The target was Crh, an HPr-like protein from Bacillaceae. The site lay across a mostly hydrophobic helical surface and the loops beside it, and the binder was a nanobody (VHH) of 116 residues. All structures and binding outcomes described here were computed, not measured.

Target sequence: MVEKTVVVGVEPGLQASAAAGFVQKANSFAAEIFLEKNNRRVNAKSIMGLLSLAVASGETVTLIGDGADDQAGIDALTAFLTEPTKV

Starting nanobody sequence: QVQLVESGGGLVQPGGRLRLSCAASGFTFSIAMMQWYRQSPGTERELVAAIVLKINLPDYGDSVKGRFTISRDNAKTTVYLEMNSLKPEDTATYYCSASVGVRNYWGRGTQVTVSS

Backbone model:
């Protein structure tokens, strides 16, 4: 199990195509992956769950991974969240 | 220009079914995220269903899971919402939305009324 706290740098946060890209990336890993904000934890592989958190740029979130490729998954998603999205 | 045009709404009895269509143009359809929202007067807009088109990944709100199905036709650049086992609580204006780049686009909506 891997747990990491990340400050979101991607614009406009996890909304629109950024949310879709995040979910797509998360679904490429076998490990279970969760995203948590303000003690609400959602499945990072669920587009409905992810959008329900309303994560904005600049907010702090926690990634939780559990499974064979959990470290790789958390590393990739951390990079996604911290790199500014270019148009 | 991005355009989203909903159709297929109407009046239906409880337990009935409807199929909504959202014809999309003005963007690369296959890489968008398409969504259906609904709203009744005096309530907040509710996300009903979404699909990440690139990976064909649908998802649904709990209130409609098992009754509604989101699907697409790439040749027609159209997204559908098949609504089965309709309840009076499903009465709302249904809006199609597209997430493209950093922007969200909205259709004008189509009315669905479920009543005896």
């Amino acid at each position: 199990m891997v747990e990491k706290t990340v400050v979101v740098g991607v614009e406009p946060g996890l909304q629109a195509s950024a949310a879709a890209g995040f979910v797509q990336k998360a679904n490429s890993f076998a490990a279970e992956i969760f995203l948590e904000k303000n003690n609400r934890r959602v499945n990072a592989k669920s587009i409905m769950g992810l959008l329900s958190l309303a994560v904005a740029s600049g907010e702090t979130v926690t990634l939780i991974g559990d499974g064979a490729d959990d470290q790789a998954g958390i590393d990739a998603l951390t990079a996604f969240l911290t790199e500014p999205t270019k148009v | 220009q991005v355009q989203l045009v909903e159709s297929g709404g109407g009046l239906v009895q409880p337990g009935g079914r409807l199929r909504l269509s959202c014809a999309a143009s003005g963007f690369t359809f296959s890489i968008a995220m398409m969504q259906w929202y609904r709203q009744s007067p005096g309530t907040e807009r509710e996300l009903v269903a979404a699909i990440v088109l690139k990976i064909n990944l649908p998802d649904y709100g709990d209130s409609v899971k098992g009754r509604f199905t989101i699907s697409r036709d790439n040749a027609k650049t159209t997204v559908y919402l098949e609504m089965n086992s309709l309840k009076p609580e499903d009465t709302a204006t249904y809006y199609c939305s597209a997430s493209v780049g950093v922007r969200n686009y909205w259709g004008r909506g189509t009315q669905v009324t479920v009543s005896s």

Residues are numbered sequentially along each chain, with no antibody scheme. The target's helices contributed Ser17, Ala19, Ala20, Val23, Gln24, Asn27, Ile47, Met48 and Leu51 to the site, and its loops added Glu11, Pro12, Ala16, Lys45 and Ser46. Every mutation was made in the nanobody and judged against the current lead, initially the starting sequence.

The first design, L57G, removed a CDR2 leucine that only grazed the target's Val23, Asn27 and Lys45. The predicted effect was strongly negative, and the mutation was dropped. The model could no longer place the nanobody reliably. Such light contacts hardly explain the loss, but leucine may have supported the shape of CDR2, which glycine would loosen.

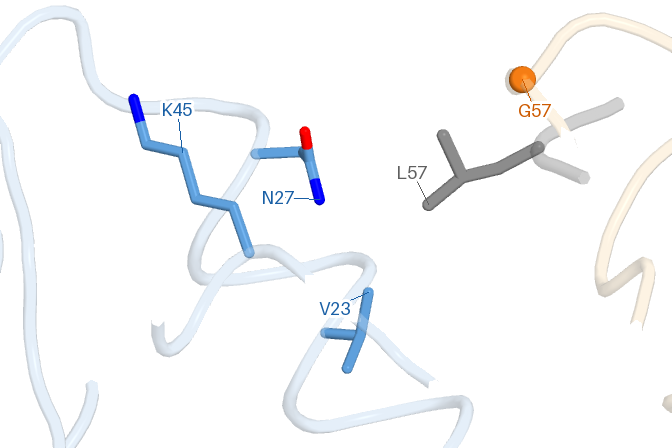
L57G laid onto the starting pose beside target Val23, Asn27 and Lys45, with the old side chain in gray, the new one in orange and target residues in blue. In every panel, a dashed line is a polar contact in that particular model; a bond that most other predictions lack is treated as absent in the text.

V52A shortened a CDR2 valine that rested against the target's Ala20 and Ile47. Predicted binding was weaker, so valine stayed. No dependable pose emerged, and a lone methyl group was probably too small to fill the space between those nonpolar residues.

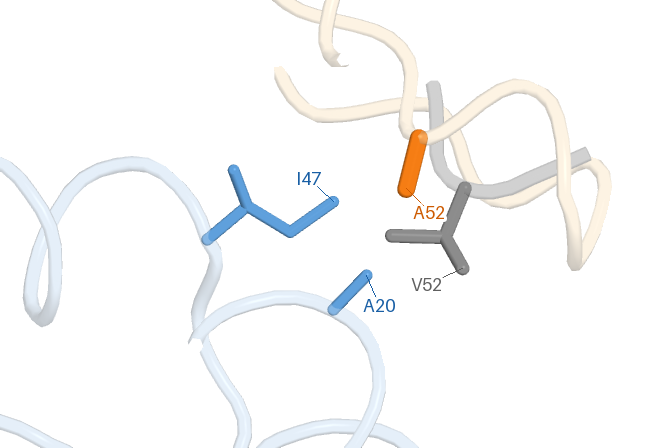
V52A with target Ala20 and Ile47.

In CDR3, R103G took away an arginine that just brushed the target's Ala16. Predicted affinity rose, and this design became the current lead. Gly103 made no lasting contact itself. However, the nanobody's Val100 gained a backbone hydrogen bond to target Ser17, while Gly101 lost its backbone-to-backbone bond with that residue and kept another. The benefit may have come from letting the loop settle differently.

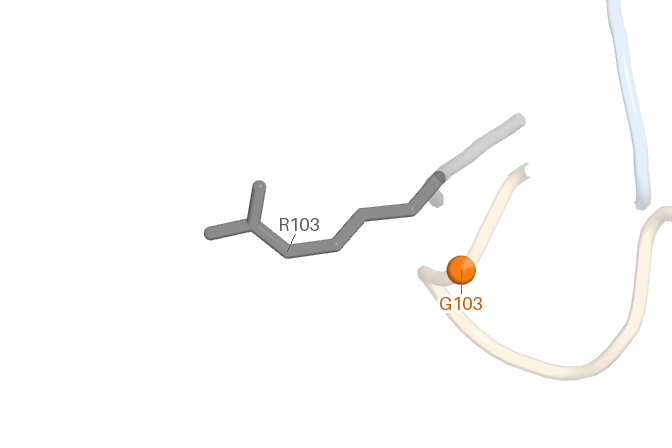
R103G, with no target residue close enough to be drawn.

The next design combined A50I and D59E in CDR2 with G101D and V102T in CDR3. Ala50 had lightly touched the target's Ile47 and Met48, while Asp59 lay against both and hydrogen-bonded to Ser46 and the Met48 backbone. Gly101 had bonded to Ser17 through its backbone, and Val102 had no regular partner.

Together, the mutations were predicted to destabilize the complex, and none was kept. Ile50 packed against Ile47 and Met48, and Glu59 preserved the aspartate's contacts while adding packing on Ser46 and a bond to the Ile47 backbone. Asp101 bonded to Ser17, Thr102 stayed unengaged, and Val100 lost its bond to Ser17. The added contacts evidently did not compensate, though no single mutation could be blamed.

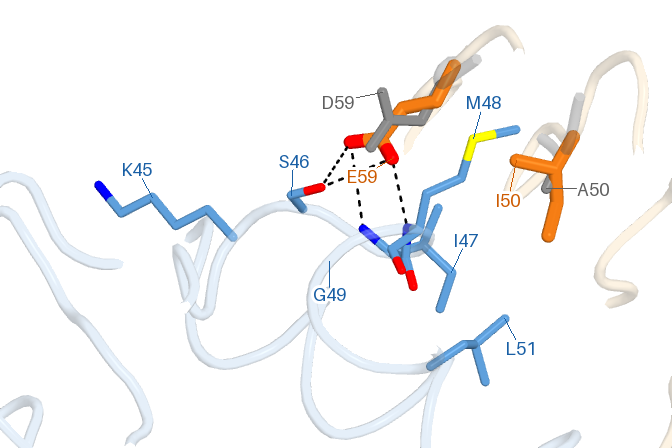
D59E and A50I with target Lys45, Ser46, Ile47, Met48, Gly49 and Leu51.

G101I put a branched side chain on the CDR3 glycine whose backbone bonded to target Ser17. By the model, this design was less likely to bind, and the current lead stood. Ile101 only skimmed Ser17 and made no hydrogen bond, perhaps because it restricted a backbone shape that came easily to glycine.

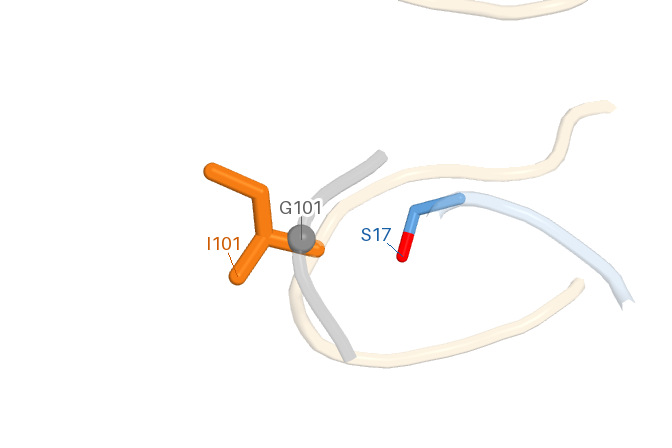
G101I with target Ser17.

V52I added a carbon to the CDR2 valine lying against the target's Ala20 and Ile47. The mutation was predicted to stabilize the complex and joined R103G in the current lead. Ile52 kept both contacts and also reached Val23. Given the alanine result, the likely explanation was fuller occupation of a hydrophobic space.

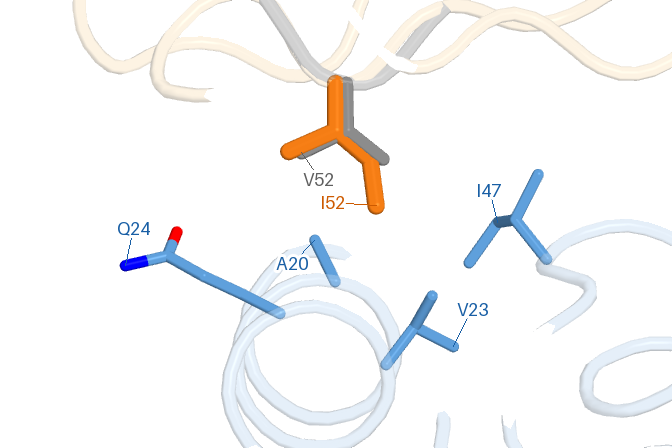
V52I with target Ala20, Val23, Gln24 and Ile47.

G101Q returned to the CDR3 glycine and its backbone bond to target Ser17, this time with a long polar side chain. Predicted affinity fell, and glycine was retained. Gln101 preserved that bond, but neighboring Val100 lost its own, suggesting that the loop had shifted in this setting.

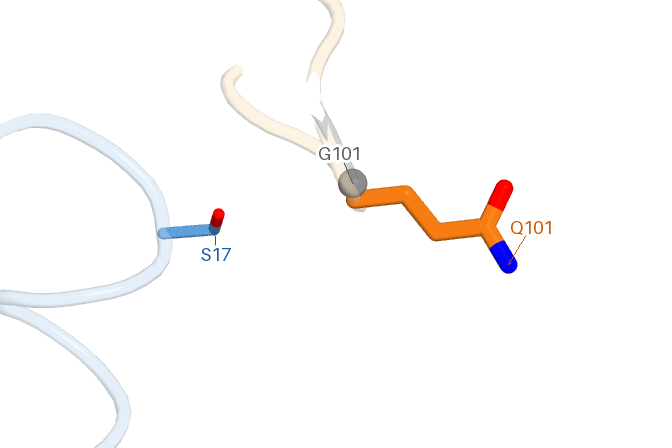
G101Q with target Ser17.

A50W placed tryptophan in CDR2, where alanine made only glancing contact with the target's Ile47. Predicted binding was far weaker, and the design was set aside. The model found no convincing arrangement of the complex, probably because the large, rigid indole ring did not fit so close to the target.

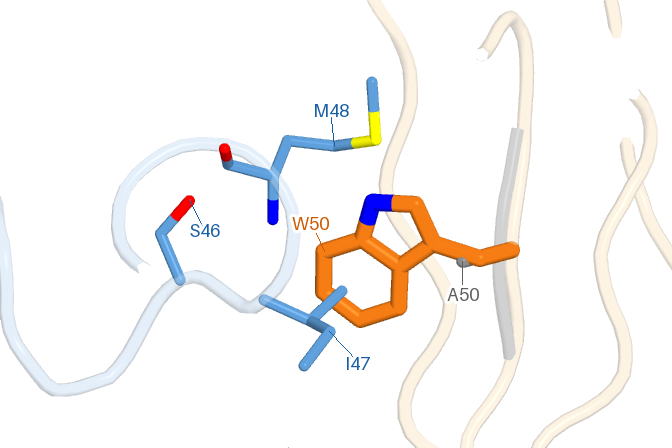
A50W laid onto the earlier design's pose, with target Ser46, Ile47 and Met48.

G101S tried a small polar residue in place of the same CDR3 glycine, still bonded through its backbone to target Ser17. The predicted effect was negative, leaving the current lead unchanged. Ser101 scarcely met Ser17, and the Val100 bond disappeared too. Since isoleucine, glutamine and serine had all fallen short, this version of the loop seemed to depend on glycine's freedom.

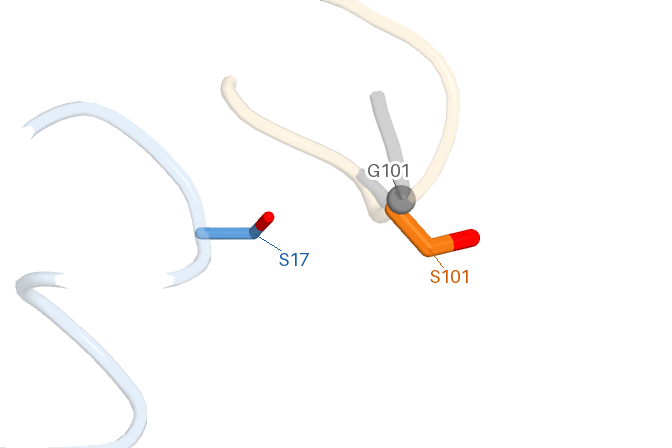
G101S with target Ser17.

I55V trimmed a CDR2 isoleucine that leaned on the target's Gln24. The design was less likely to bind, by the model, and was not carried forward. Val55 still packed against Gln24, so the contacts offered no clear explanation. The shorter side chain may simply have buried less surface.

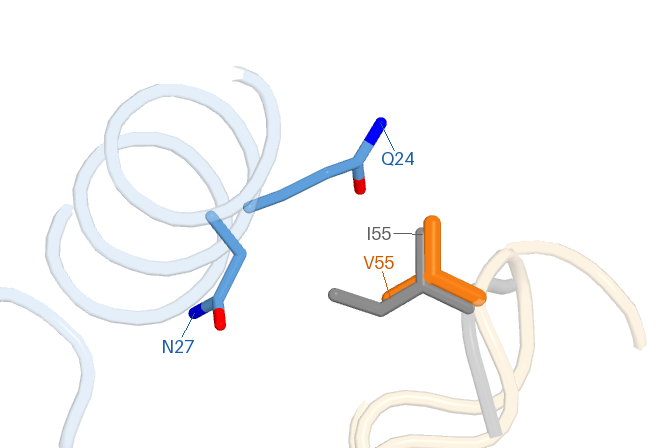
I55V with target Gln24 and Asn27.

S99F replaced a small CDR3 serine, nestled against the target's Ala16, with an aromatic residue. Predicted affinity fell sharply, so serine remained. The variant had no trustworthy pose. A phenyl ring probably crowded the spot where CDR3 approached Ala16 and Ser17.

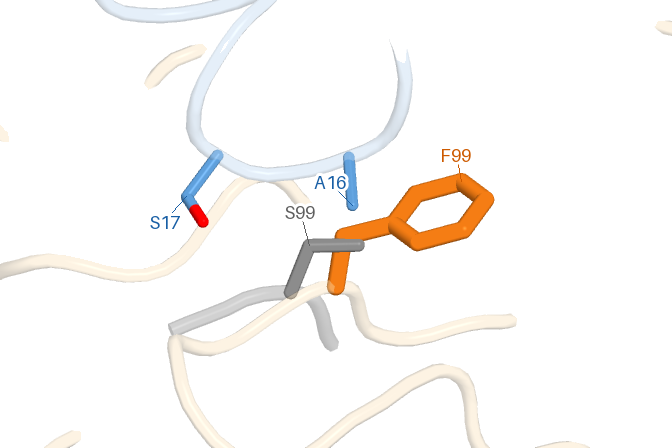
S99F with target Ala16 and Ser17.

I52Y exchanged the CDR2 isoleucine, which contacted the target's Ala20, Val23 and Ile47, for tyrosine. The mutation was predicted to destabilize the complex severely and was discarded. Here too the model settled on no reliable binding mode. The series suggested a space of limited size, underfilled by alanine, better filled by isoleucine than valine, and unable to take tyrosine's ring and hydroxyl.

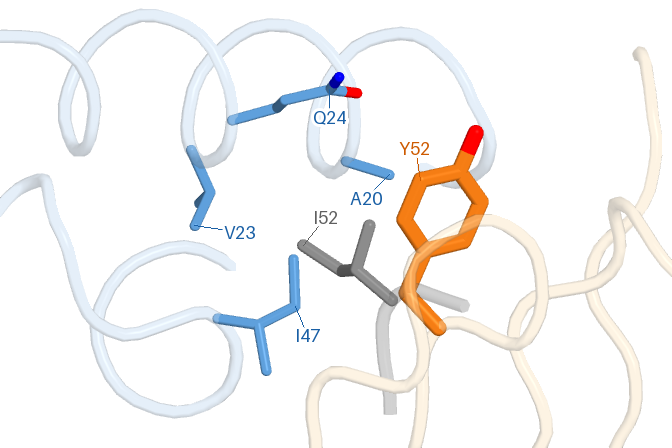
I52Y with target Ala20, Val23, Gln24 and Ile47.

V100A reduced a CDR3 valine whose backbone hydrogen-bonded to target Ser17. Predicted binding weakened, and the current lead held. Ala100 made only faint contact with Ser17, without the bond. Alanine has the same backbone groups, so the branched side chain had probably helped to position them.

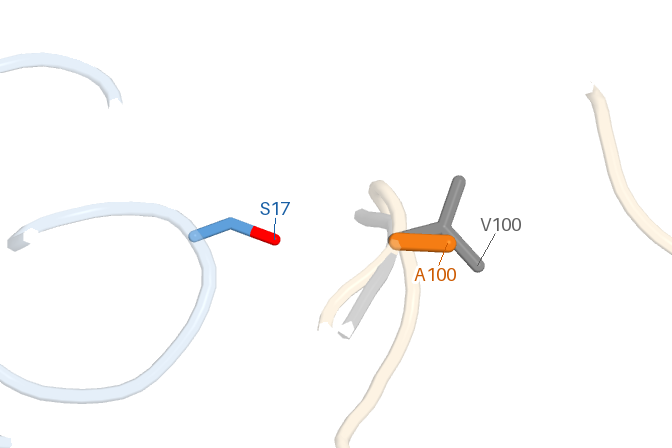
V100A with target Ser17.

Another design joined F29S and A32S in CDR1 with G101Q and G103R in CDR3, the latter restoring the original arginine. Phe29, Ala32 and Gly103 had no persistent target contact, while the Gly101 backbone bonded to target Ser17.

Predicted binding was stronger, and all four mutations entered the current lead alongside Ile52. Ser32 packed against and hydrogen-bonded to Ser17. Gln101 bonded to Ser17 through its backbone, recovering the backbone-to-backbone link, although the Val100 bond was lost. Arg103 brushed Ala16, and Ser29 stayed clear of the target. Elsewhere, the nanobody's Met33 and framework Leu47 reached target Leu51, and Val102 met Pro12.

The new polar contact and broader packing may both have helped, but no mutation could take the credit alone. G101Q had been unfavorable by itself and G103R undid an earlier gain, so the effects of these positions appeared to depend on the surrounding sequence.

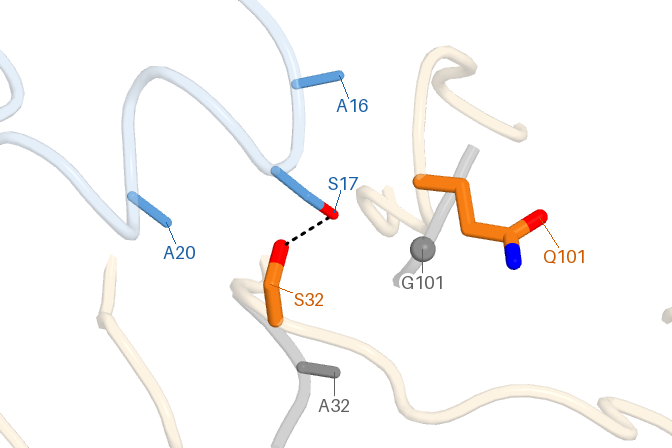
G101Q and A32S with target Ala16, Ser17 and Ala20.

S32Y enlarged the CDR1 serine that both touched and hydrogen-bonded to target Ser17. The predicted effect was negative, and serine was kept. Tyr32 still lay against Ser17 but formed no bond. The nanobody's Met33 also lost Ala16 and Leu51, and its Leu47 lost Leu51. The ring probably carried the hydroxyl too far out and disturbed the neighboring packing.

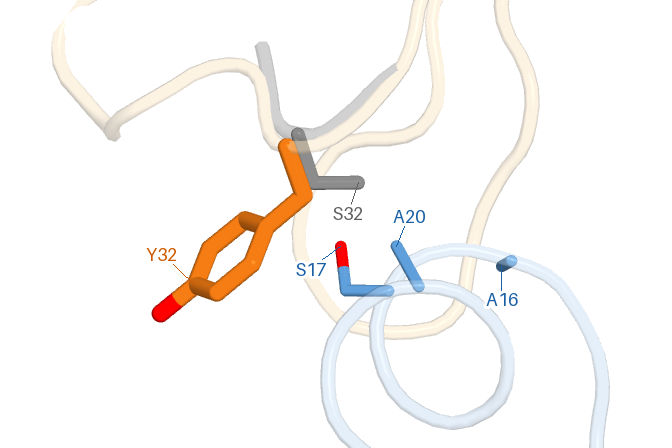
S32Y with target Ala16, Ser17 and Ala20.

M33F substituted phenylalanine for the CDR1 methionine that spanned the target's Ala16, Ala20, Ile47 and Leu51. By the model, the design was much less likely to bind, and it was not adopted. Phe33 lost Ala20 while keeping the others. In addition, the nanobody's Leu47 came away from Leu51, and Asp59 stopped packing against Ile47. A flexible methionine probably followed this uneven surface in a way that a flat ring could not.

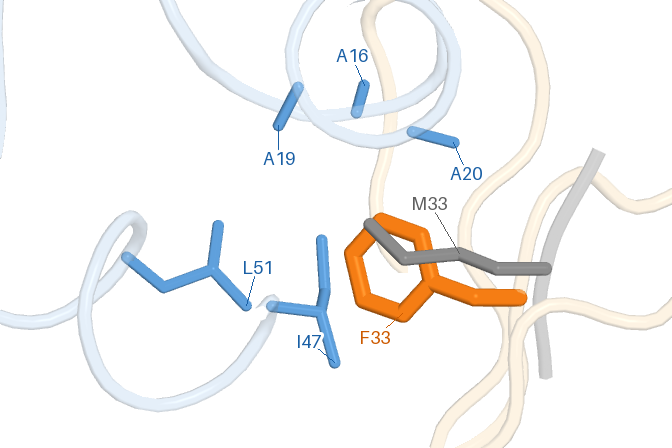
M33F with target Ala16, Ala19, Ala20, Ile47 and Leu51.

The best design overall carried F29S, A32S, V52I and G101Q, with Arg103 back as it began. Its predicted binding was far stronger than that of the starting nanobody, and its interface was modelled with confidence.

Final nanobody sequence: QVQLVESGGGLVQPGGRLRLSCAASGFTSSISMMQWYRQSPGTERELVAAIILKINLPDYGDSVKGRFTISRDNAKTTVYLEMNSLKPEDTATYYCSASVQVRNYWGRGTQVTVSS

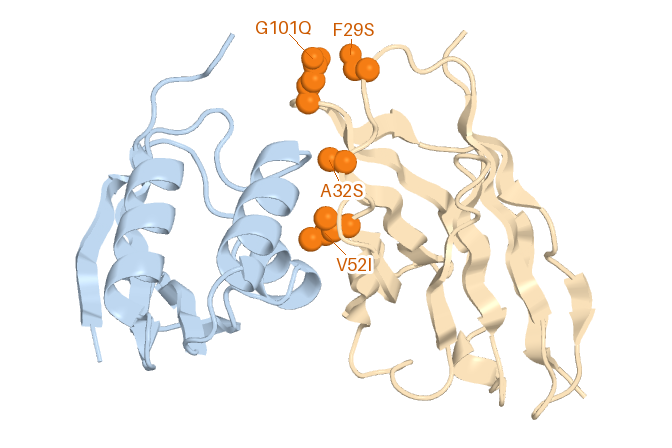
The whole final complex, with the target in pale blue, the nanobody in pale orange and the side chains that differ from the start as orange spheres.

For this target, the predictions favored closely fitted aliphatic side chains over the hydrophobic patch. On the nanobody, that meant flexible Met33 against the target's Ala16, Ala20, Ile47 and Leu51, Ile52 against Ala20 and Val23, and Ile55 rather than valine against Gln24. Leu57 was worth preserving despite its light contacts. Framework Leu47 on Met48 and Leu51, Lys54 on Gln24 and Asn104 on Ala16 also contributed contacts, but were never varied.

Polar anchors flanked the patch. The nanobody's Asp59 bonded to target Ser46 and the backbone of Ile47 and Met48, though it was never tested alone. Target Ser17 was best served by a small hydroxyl-bearing residue at position 32 and by the CDR3 backbone, with small Ser99 against Ala16 and Val102 against Pro12. Positions 100, 101 and 103 are best judged together, since valine and glycine were preferred at 100 and 101 alongside Gly103, whereas Gln101 and Arg103 succeeded as part of a combination.

The predictions disfavored every aromatic substitution tried, at positions 32, 33, 50, 52 and 99, as well as smaller side chains at 52, 55, 57 and 100. They favored filling the available space without crowding it, while keeping the hydrogen bonds to Ser17 and Ser46 within reach.